Editing a minibinder against aminoglycoside 3'-phosphotransferase

The surface this binder covers combines the edge of a beta sheet, whose backbone offers hydrogen bonds, with a patch of leucines and valines bordered by polar loops. It belongs to aminoglycoside 3'-phosphotransferase from Sphingomonas rubra, and the 70-residue minibinder meets it mainly with its second helix and its second and third strands. All structures here are predicted, and every outcome is calculated from them rather than measured.

Target sequence: MIDADGAWLLMSALAGQTAYQCLADATSAVARGEVVDALARDLSALHALPAAECPLDSGAAVRLVQARARIDAGLVDEDDFGEARAGWDAEQVWDELTRLRPRDDDRVVTHGDYSLDNILMANGRVVGLIDLGRVGMADRYQDLAILADCLDEFDDDLRDRLFATYGIAEPDTDRLDFHLCLDEMF

Starting binder: GIVEVDLDNLEEFMEGFTPKQRHVVSRAAAIFRLYLKQHPDWRMFVELPEPDEDTDDENGGIRTMFLEKQ

Folding the sequences together gives this model.
Amino acid sequence: MIDADGAWLLMSALAGQTAYQCLADATSAVARGEVVDALARDLSALHALPAAECPLDSGAAVRLVQARARIDAGLVDEDDFGEARAGWDAEQVWDELTRLRPRDDDRVVTHGDYSLDNILMANGRVVGLIDLGRVGMADRYQDLAILADCLDEFDDDLRDRLFATYGIAEPDTDRLDFHLCLDEMF
Amino acid sequence: GIVEVDLDNLEEFMEGFTPKQRHVVSRAAAIFRLYLKQHPDWRMFVELPEPDEDTDDENGGIRTMFLEKQ
Repeated sequence: MIDADGAWLLMSALAGQTAYQCLADATSAVARGEVVDALARDLSALHALPAAECPLDSGAAVRLVQARARIDAGLVDEDDFGEARAGWDAEQVWDELTRLRPRDDDRVVTHGDYSLDNILMANGRVVGLIDLGRVGMADRYQDLAILADCLDEFDDDLRDRLFATYGIAEPDTDRLDFHLCLDEMF
Repeated sequence: GIVEVDLDNLEEFMEGFTPKQRHVVSRAAAIFRLYLKQHPDWRMFVELPEPDEDTDDENGGIRTMFLEKQ
């Protein structure tokens, strides 16, 4: 039954595939590269949005205060740390954050959790963004680090392709690592 | 359930929301208002909790908010 309520429109749109499904289902490296190009273009467009009216600062300084509070309250789940930090405790990750902390950040509109499962695609294009609860003004590497990390499961060259298509000739690996370490604290 | 966010009548849309729900929805609306005006084939939705669900979390029980191209 076709229902004109928003529920039917949502069901129709959610029938699209996640970006993860698109990559997993792709049958060639060329097809996976095209998915990454679409993701990079969508993310670049998101980060180009005019930011003048966003009141929510999610930059590194704000996030580090939140991370410290979570450590002090015993809320960090050290058993869920990613492979690169497996076996670390929260204070070791905090020390790494301090070492890697960027001297500045560029503030753009970020999704805040731009993972392959939060992006819907159809016909080679992004058609939906899910989990908008972490949107805010932050360094573009907040989103780039999460997306790049998700791509590591697939072809080795997809990370490079992401940055080339997004428009970053020399990715800042310390900034990528900073944002991944920061994500471990939440 | 899932409902479309009424950006043109946002205060009316949020009548009956808890303070946390109002904060979460207003935040996303403020960020994407211009984008959605420039892209009329996209819309914003929120998945509100069922009436009997616990809403004492950081998002007031909102499961997700999303943008979707029509």

Each mutant is built on and compared with the reference, the best design so far, beginning with the starting binder.

The first mutant has aspartate in place of Phe66 and glutamate in place of Lys69, and it underperforms in silico. Phe66 lies against the target's Leu10 and Ile130, while Lys69 pairs its backbone with Val127. Neither replacement holds a steady contact, and the binder sits differently. The blame cannot be divided between the edits.

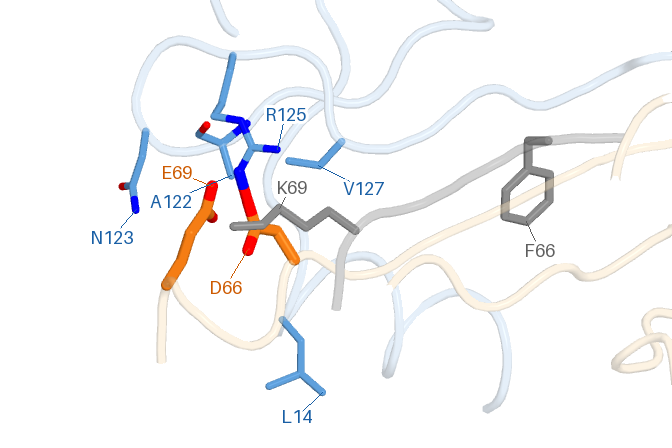
Aspartate and glutamate (orange) in place of Phe66 and Lys69 (gray), with the old binder laid onto the new pose and target residues including Leu14, Arg125 and Val127 in blue. Dashes in these pictures mark polar contacts in a single prediction; a bond that most other predictions lack is treated as absent in the text.

Tyrosine in place of Arg33, on the second helix, is strongly disfavored by the calculation. Arg33 has no steady partner on the target, yet the mutant cannot be placed reliably. The contacts do not explain why.

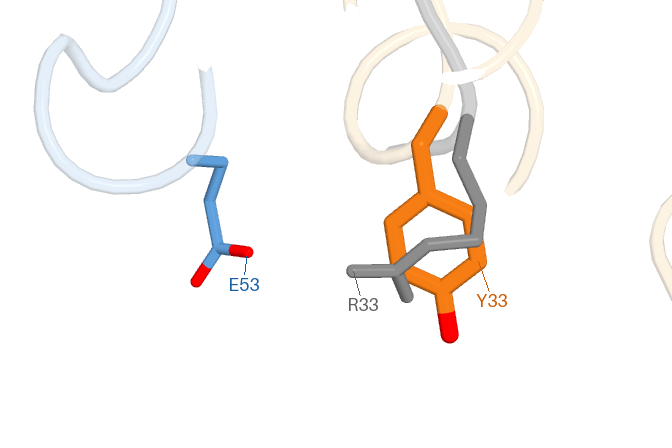
Tyrosine in place of Arg33, with the target's Glu53.

Glutamate in place of Arg27, on the same helix, leaves predicted binding about the same. Both side chains rest on the target's Leu56, but only arginine hydrogen-bonds to the backbone of Val135. That bond seems dispensable here.

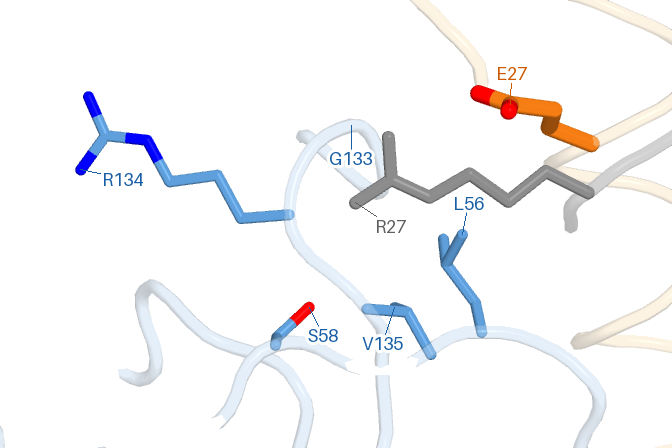
Glutamate in place of Arg27, with the target's Leu56, Ser58 and Val135.

Lysine in place of Thr64, on the third strand, is computed to be neutral. A hydrogen bond to the backbone of the target's Asp131 gives way to contact with Ile130, apparently an even trade.

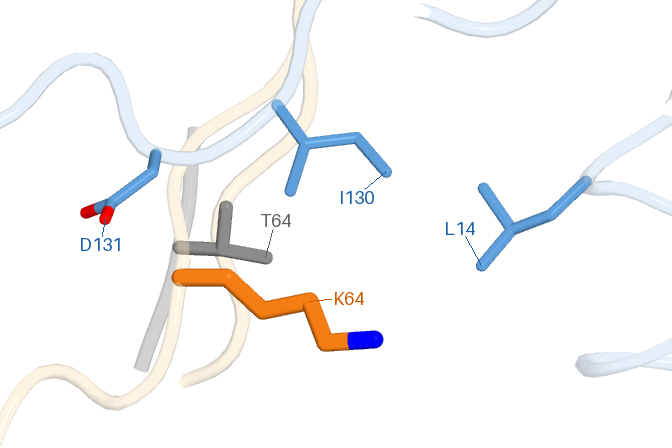
Lysine in place of Thr64, with the target's Ile130 and Asp131.

Valine in place of Ile2 makes little difference in silico. This first-strand position stays hydrophobic and exchanges the target's Leu10 for Trp8. The starting binder remains the reference.

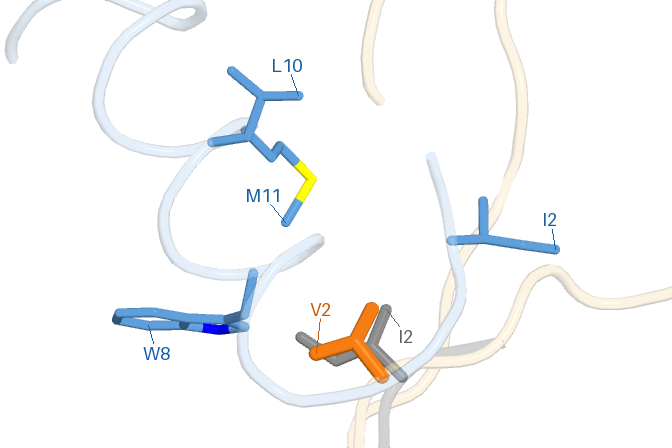
Valine in place of the binder's Ile2, with the target's Trp8 and Leu10.

With phenylalanine in place of Tyr35, the binder is predicted to bind much more tightly. Either ring reaches from the second helix to the target's Leu49, and the binder's Phe66 now also meets the target's Leu14. The edit removes only a hydroxyl, which is probably costly to bury beside leucine. This mutant becomes the reference.

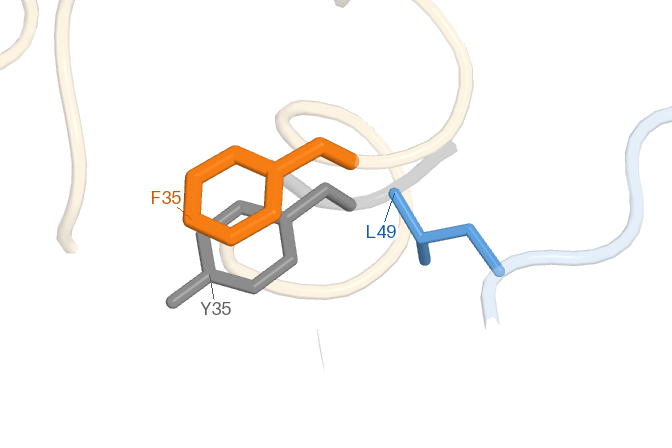
Phenylalanine in place of Tyr35, with the target's Leu49.

Arginine in place of Ala30, together with histidine in place of Phe32, makes the design far less likely to bind, by the model. In the reference, Ala30 touches the target's Leu56, and Phe32 touches Leu46 and Val135. The mutant finds no convincing placement. Added bulk, charge or polarity may suit this greasy patch poorly, though neither edit is tested alone.

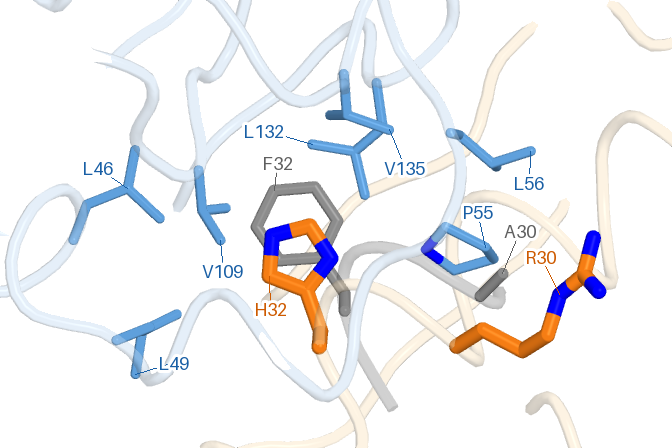
Arginine and histidine in place of Ala30 and Phe32, with the target's Leu46, Leu56 and Val135.

Proline in place of Ile31 performs about like the reference in silico and is not kept. It retains the target's Cys54 and Val135, adds Val109, and gives up Leu56, Gly136 and Met137. Proline usually strains a helix, so this tolerance deserves caution.

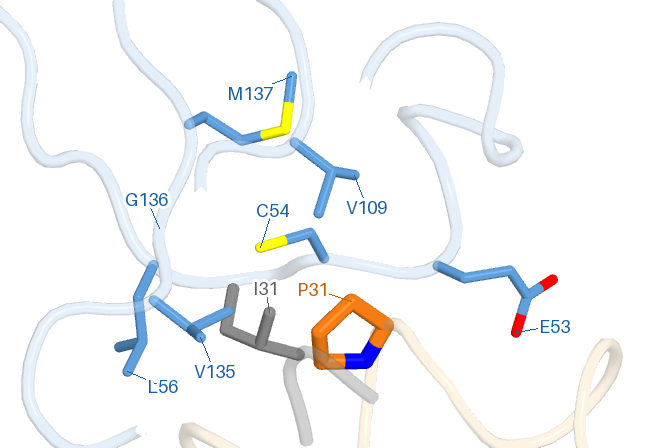
Proline in place of Ile31, with the target's Cys54, Val109 and Val135.

Asparagine in place of Thr64 and lysine in place of Glu68 together leave the prediction essentially unchanged. The binder shifts, and Asn64 pairs its backbone with the target's Asp131, which threonine only grazes. Position 68 leaves the target's Leu14 and Ala15 to pair with Val127. The binder's Arg27 loses hydrogen bonds, perhaps offsetting the gains. Neither edit is kept.

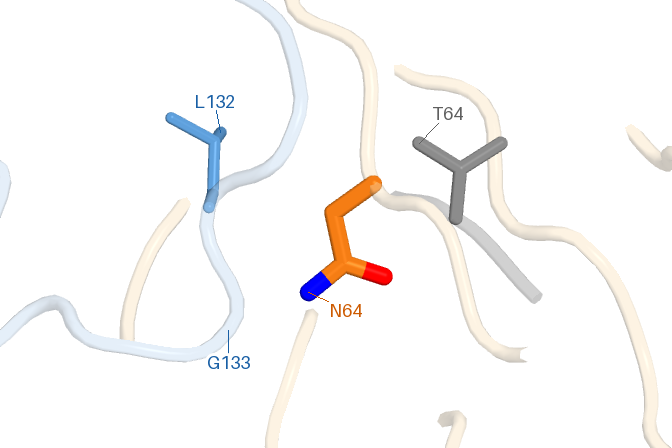
Asparagine in place of Thr64, with the target's Leu132 and Gly133 and the old binder laid onto the new pose.

A mutant with lysine in place of Arg27 and aspartate in place of Glu58 is predicted to bind more weakly. Lysine still rests on the target's Leu56 but loses the hydrogen bonds to Ser58 and Val135. In a binder loop, the shorter aspartate loses glutamate's salt bridges to the target's Arg70 and Arg134. Since position 27 tolerates glutamate in the starting binder, the lost bridges are the likelier cause, but this is unproven.

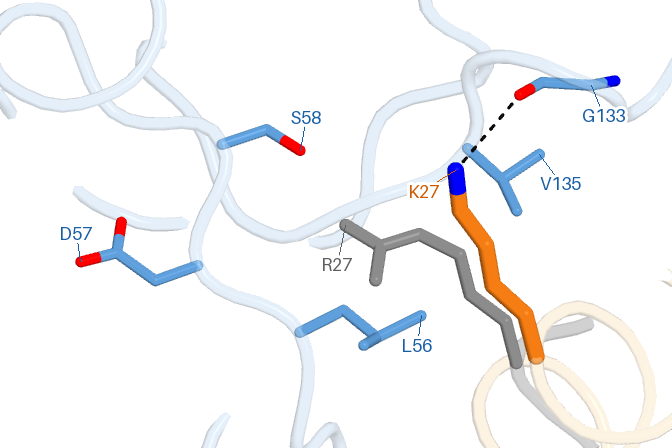
Lysine in place of Arg27, with the target's Leu56, Ser58 and Val135.

Methionine in place of Gln38, paired with tyrosine in place of Trp42, is computed to be highly unfavorable. Methionine firms up a faint contact with the target's Leu49. On the second strand, however, tryptophan spans the target's Val126, Val127 and Gly128, whereas tyrosine covers only Val127 and hydrogen-bonds to the Val126 backbone.

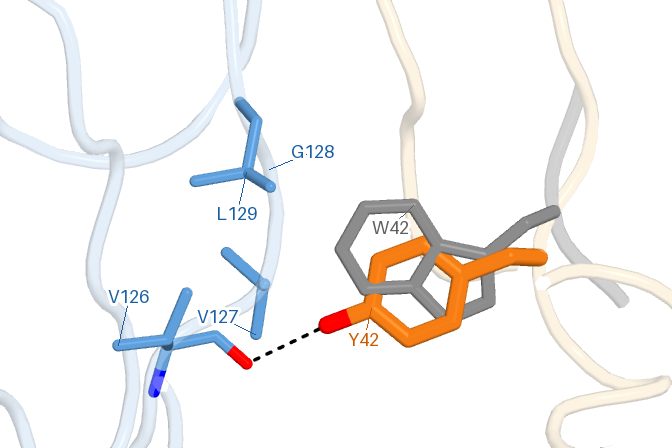
Tyrosine in place of Trp42, with the target's Val126 through Leu129.

Phenylalanine in place of Trp42 underperforms by a wide margin in silico. Of tryptophan's partners on the target it keeps only Val127. Both smaller rings cover less of the strand, suggesting that the broad indole is what matters. Trp42 stays.

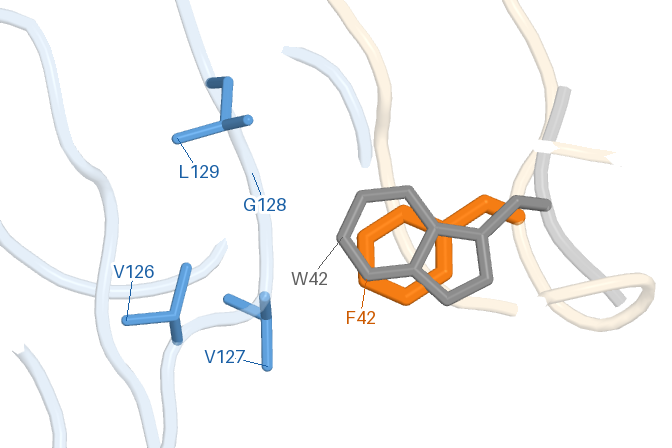
Phenylalanine in place of Trp42, with the target's Val126 through Leu129.

Glutamate in place of Ala30, combined with valine in place of Gln38, is favored by the calculation. Val38 settles on the target's Leu49, which glutamine only brushes, while Glu30 has less contact with Leu56 than alanine does. Along the helix, the binder's Phe35 gains the target's Leu46 as Phe32 loses its contacts. Better hydrophobic packing may explain the gain, though neither edit can claim it alone. Both enter the reference.

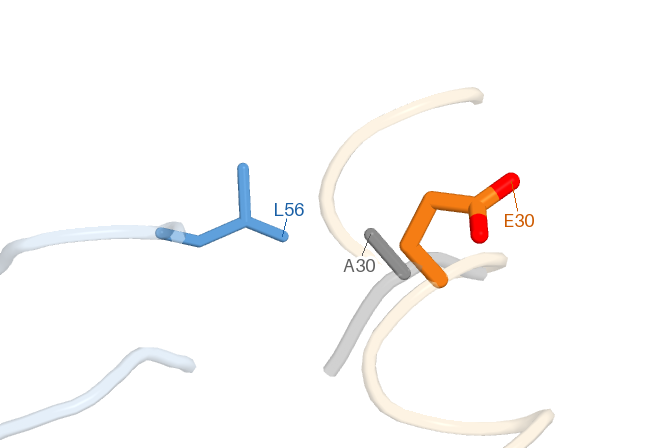
Glutamate in place of Ala30, with the target's Leu56.

Tyrosine in place of Glu68 has no clear computed effect. Where glutamate makes only glancing contact, tyrosine lies against the target's Leu14, Leu120 and Val127 and hydrogen-bonds to the Ala15 backbone. Losses elsewhere may cancel this, and the edit is dropped.

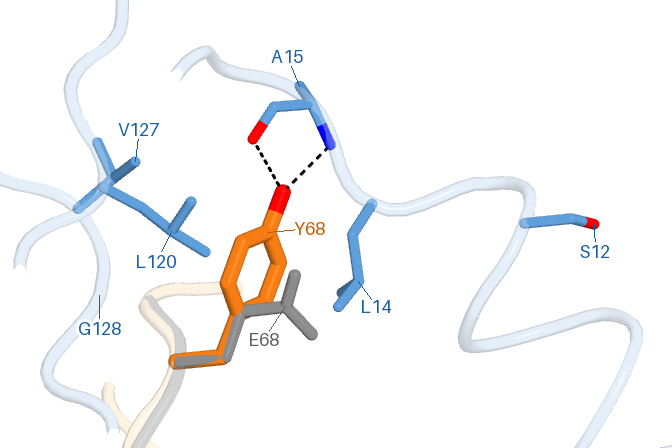
Tyrosine in place of Glu68, with the target's Leu14, Ala15, Leu120 and Val127.

Valine in place of Thr64 outperforms the reference in silico. Threonine only skims the target's Ile130 and Asp131. With valine the binder shifts, and position 64 forms backbone hydrogen bonds with Asp131 and Leu132 while nestling against Leu132. The asparagine mutant makes similar contacts without a gain, so valine's nonpolar, strand-favoring shape may help, although those designs also differ elsewhere. The edit is carried forward.

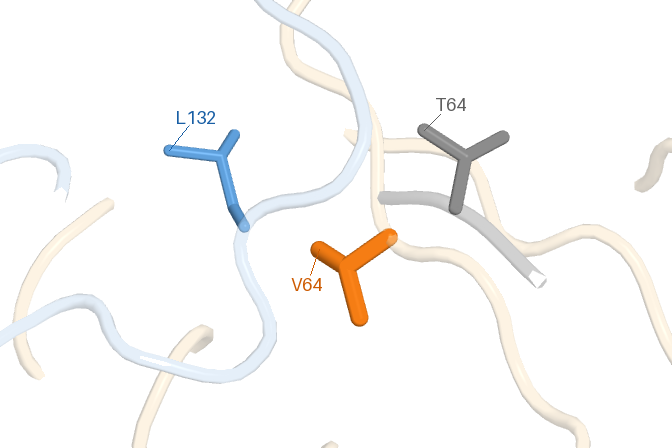
Valine in place of Thr64, with the target's Leu132 and the old binder laid onto the new pose.

Methionine in place of Ile31 is computed to be unfavorable and is set aside. It keeps isoleucine's contacts with the target's Leu56, Val109 and Val135 and adds Cys54 and Gly136, so the contacts offer no clear explanation. With proline tolerated here, the site may prefer a compact side chain.

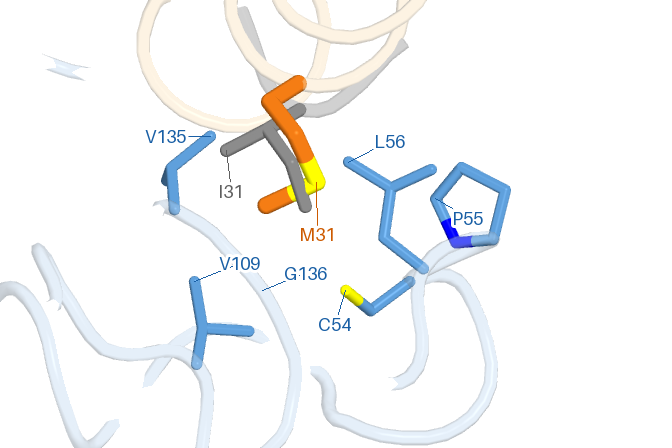
Methionine in place of Ile31, with the target's Cys54, Leu56, Val109 and Val135.

Tryptophan in place of Glu4 leaves the design about as likely to bind, by the model. This first-strand glutamate has no steady partner, and tryptophan merely grazes the target's Asp3. The reference is unchanged.

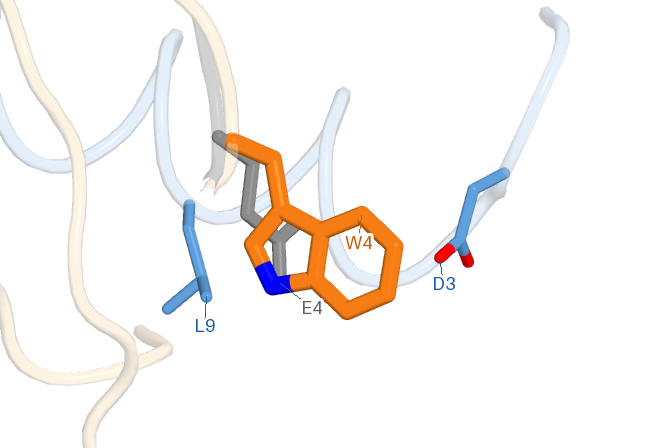
Tryptophan in place of Glu4, with the target's Asp3 and Leu9.

The best design overall carries Glu30, Phe35, Val38 and Val64. It far outperforms the starting binder in silico, and its interface is predicted with confidence.

Final binder: GIVEVDLDNLEEFMEGFTPKQRHVVSRAAEIFRLFLKVHPDWRMFVELPEPDEDTDDENGGIRVMFLEKQ

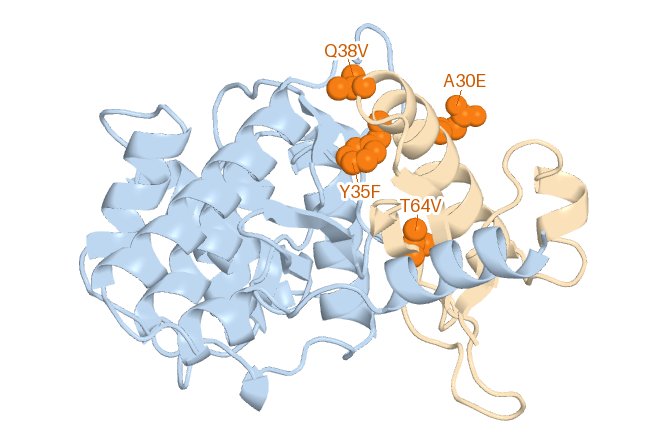
The whole final complex, with the target pale blue, the binder pale orange and side chains that differ from the start as orange spheres.

Against this target, the predictions favor a helix with a nonpolar face. That means a ring without a hydroxyl at binder position 35, against the target's Leu46, Leu49 and Leu129, and a compact residue at 31, against Leu56, Val109 and Val135. The binder's Leu34 and Val38 extend this face, though Val38 is only tested alongside Glu30. At the polar rim, the favored design keeps Arg27 for hydrogen bonds and Glu58 for a salt bridge to the target's Arg134.

Along the sheet edge, the predictions favor tryptophan at binder position 42, across the target's Val126 to Gly128, and valine at 64, against Leu132. The backbones of the binder's Phe66 and Glu68 continue the pairing with the target's Leu129 and Val127. The calculations argue against smaller rings at 42, methionine at 31 and tyrosine at 33, and against the combinations of Arg30 with His32, Asp66 with Glu69, and Lys27 with Asp58.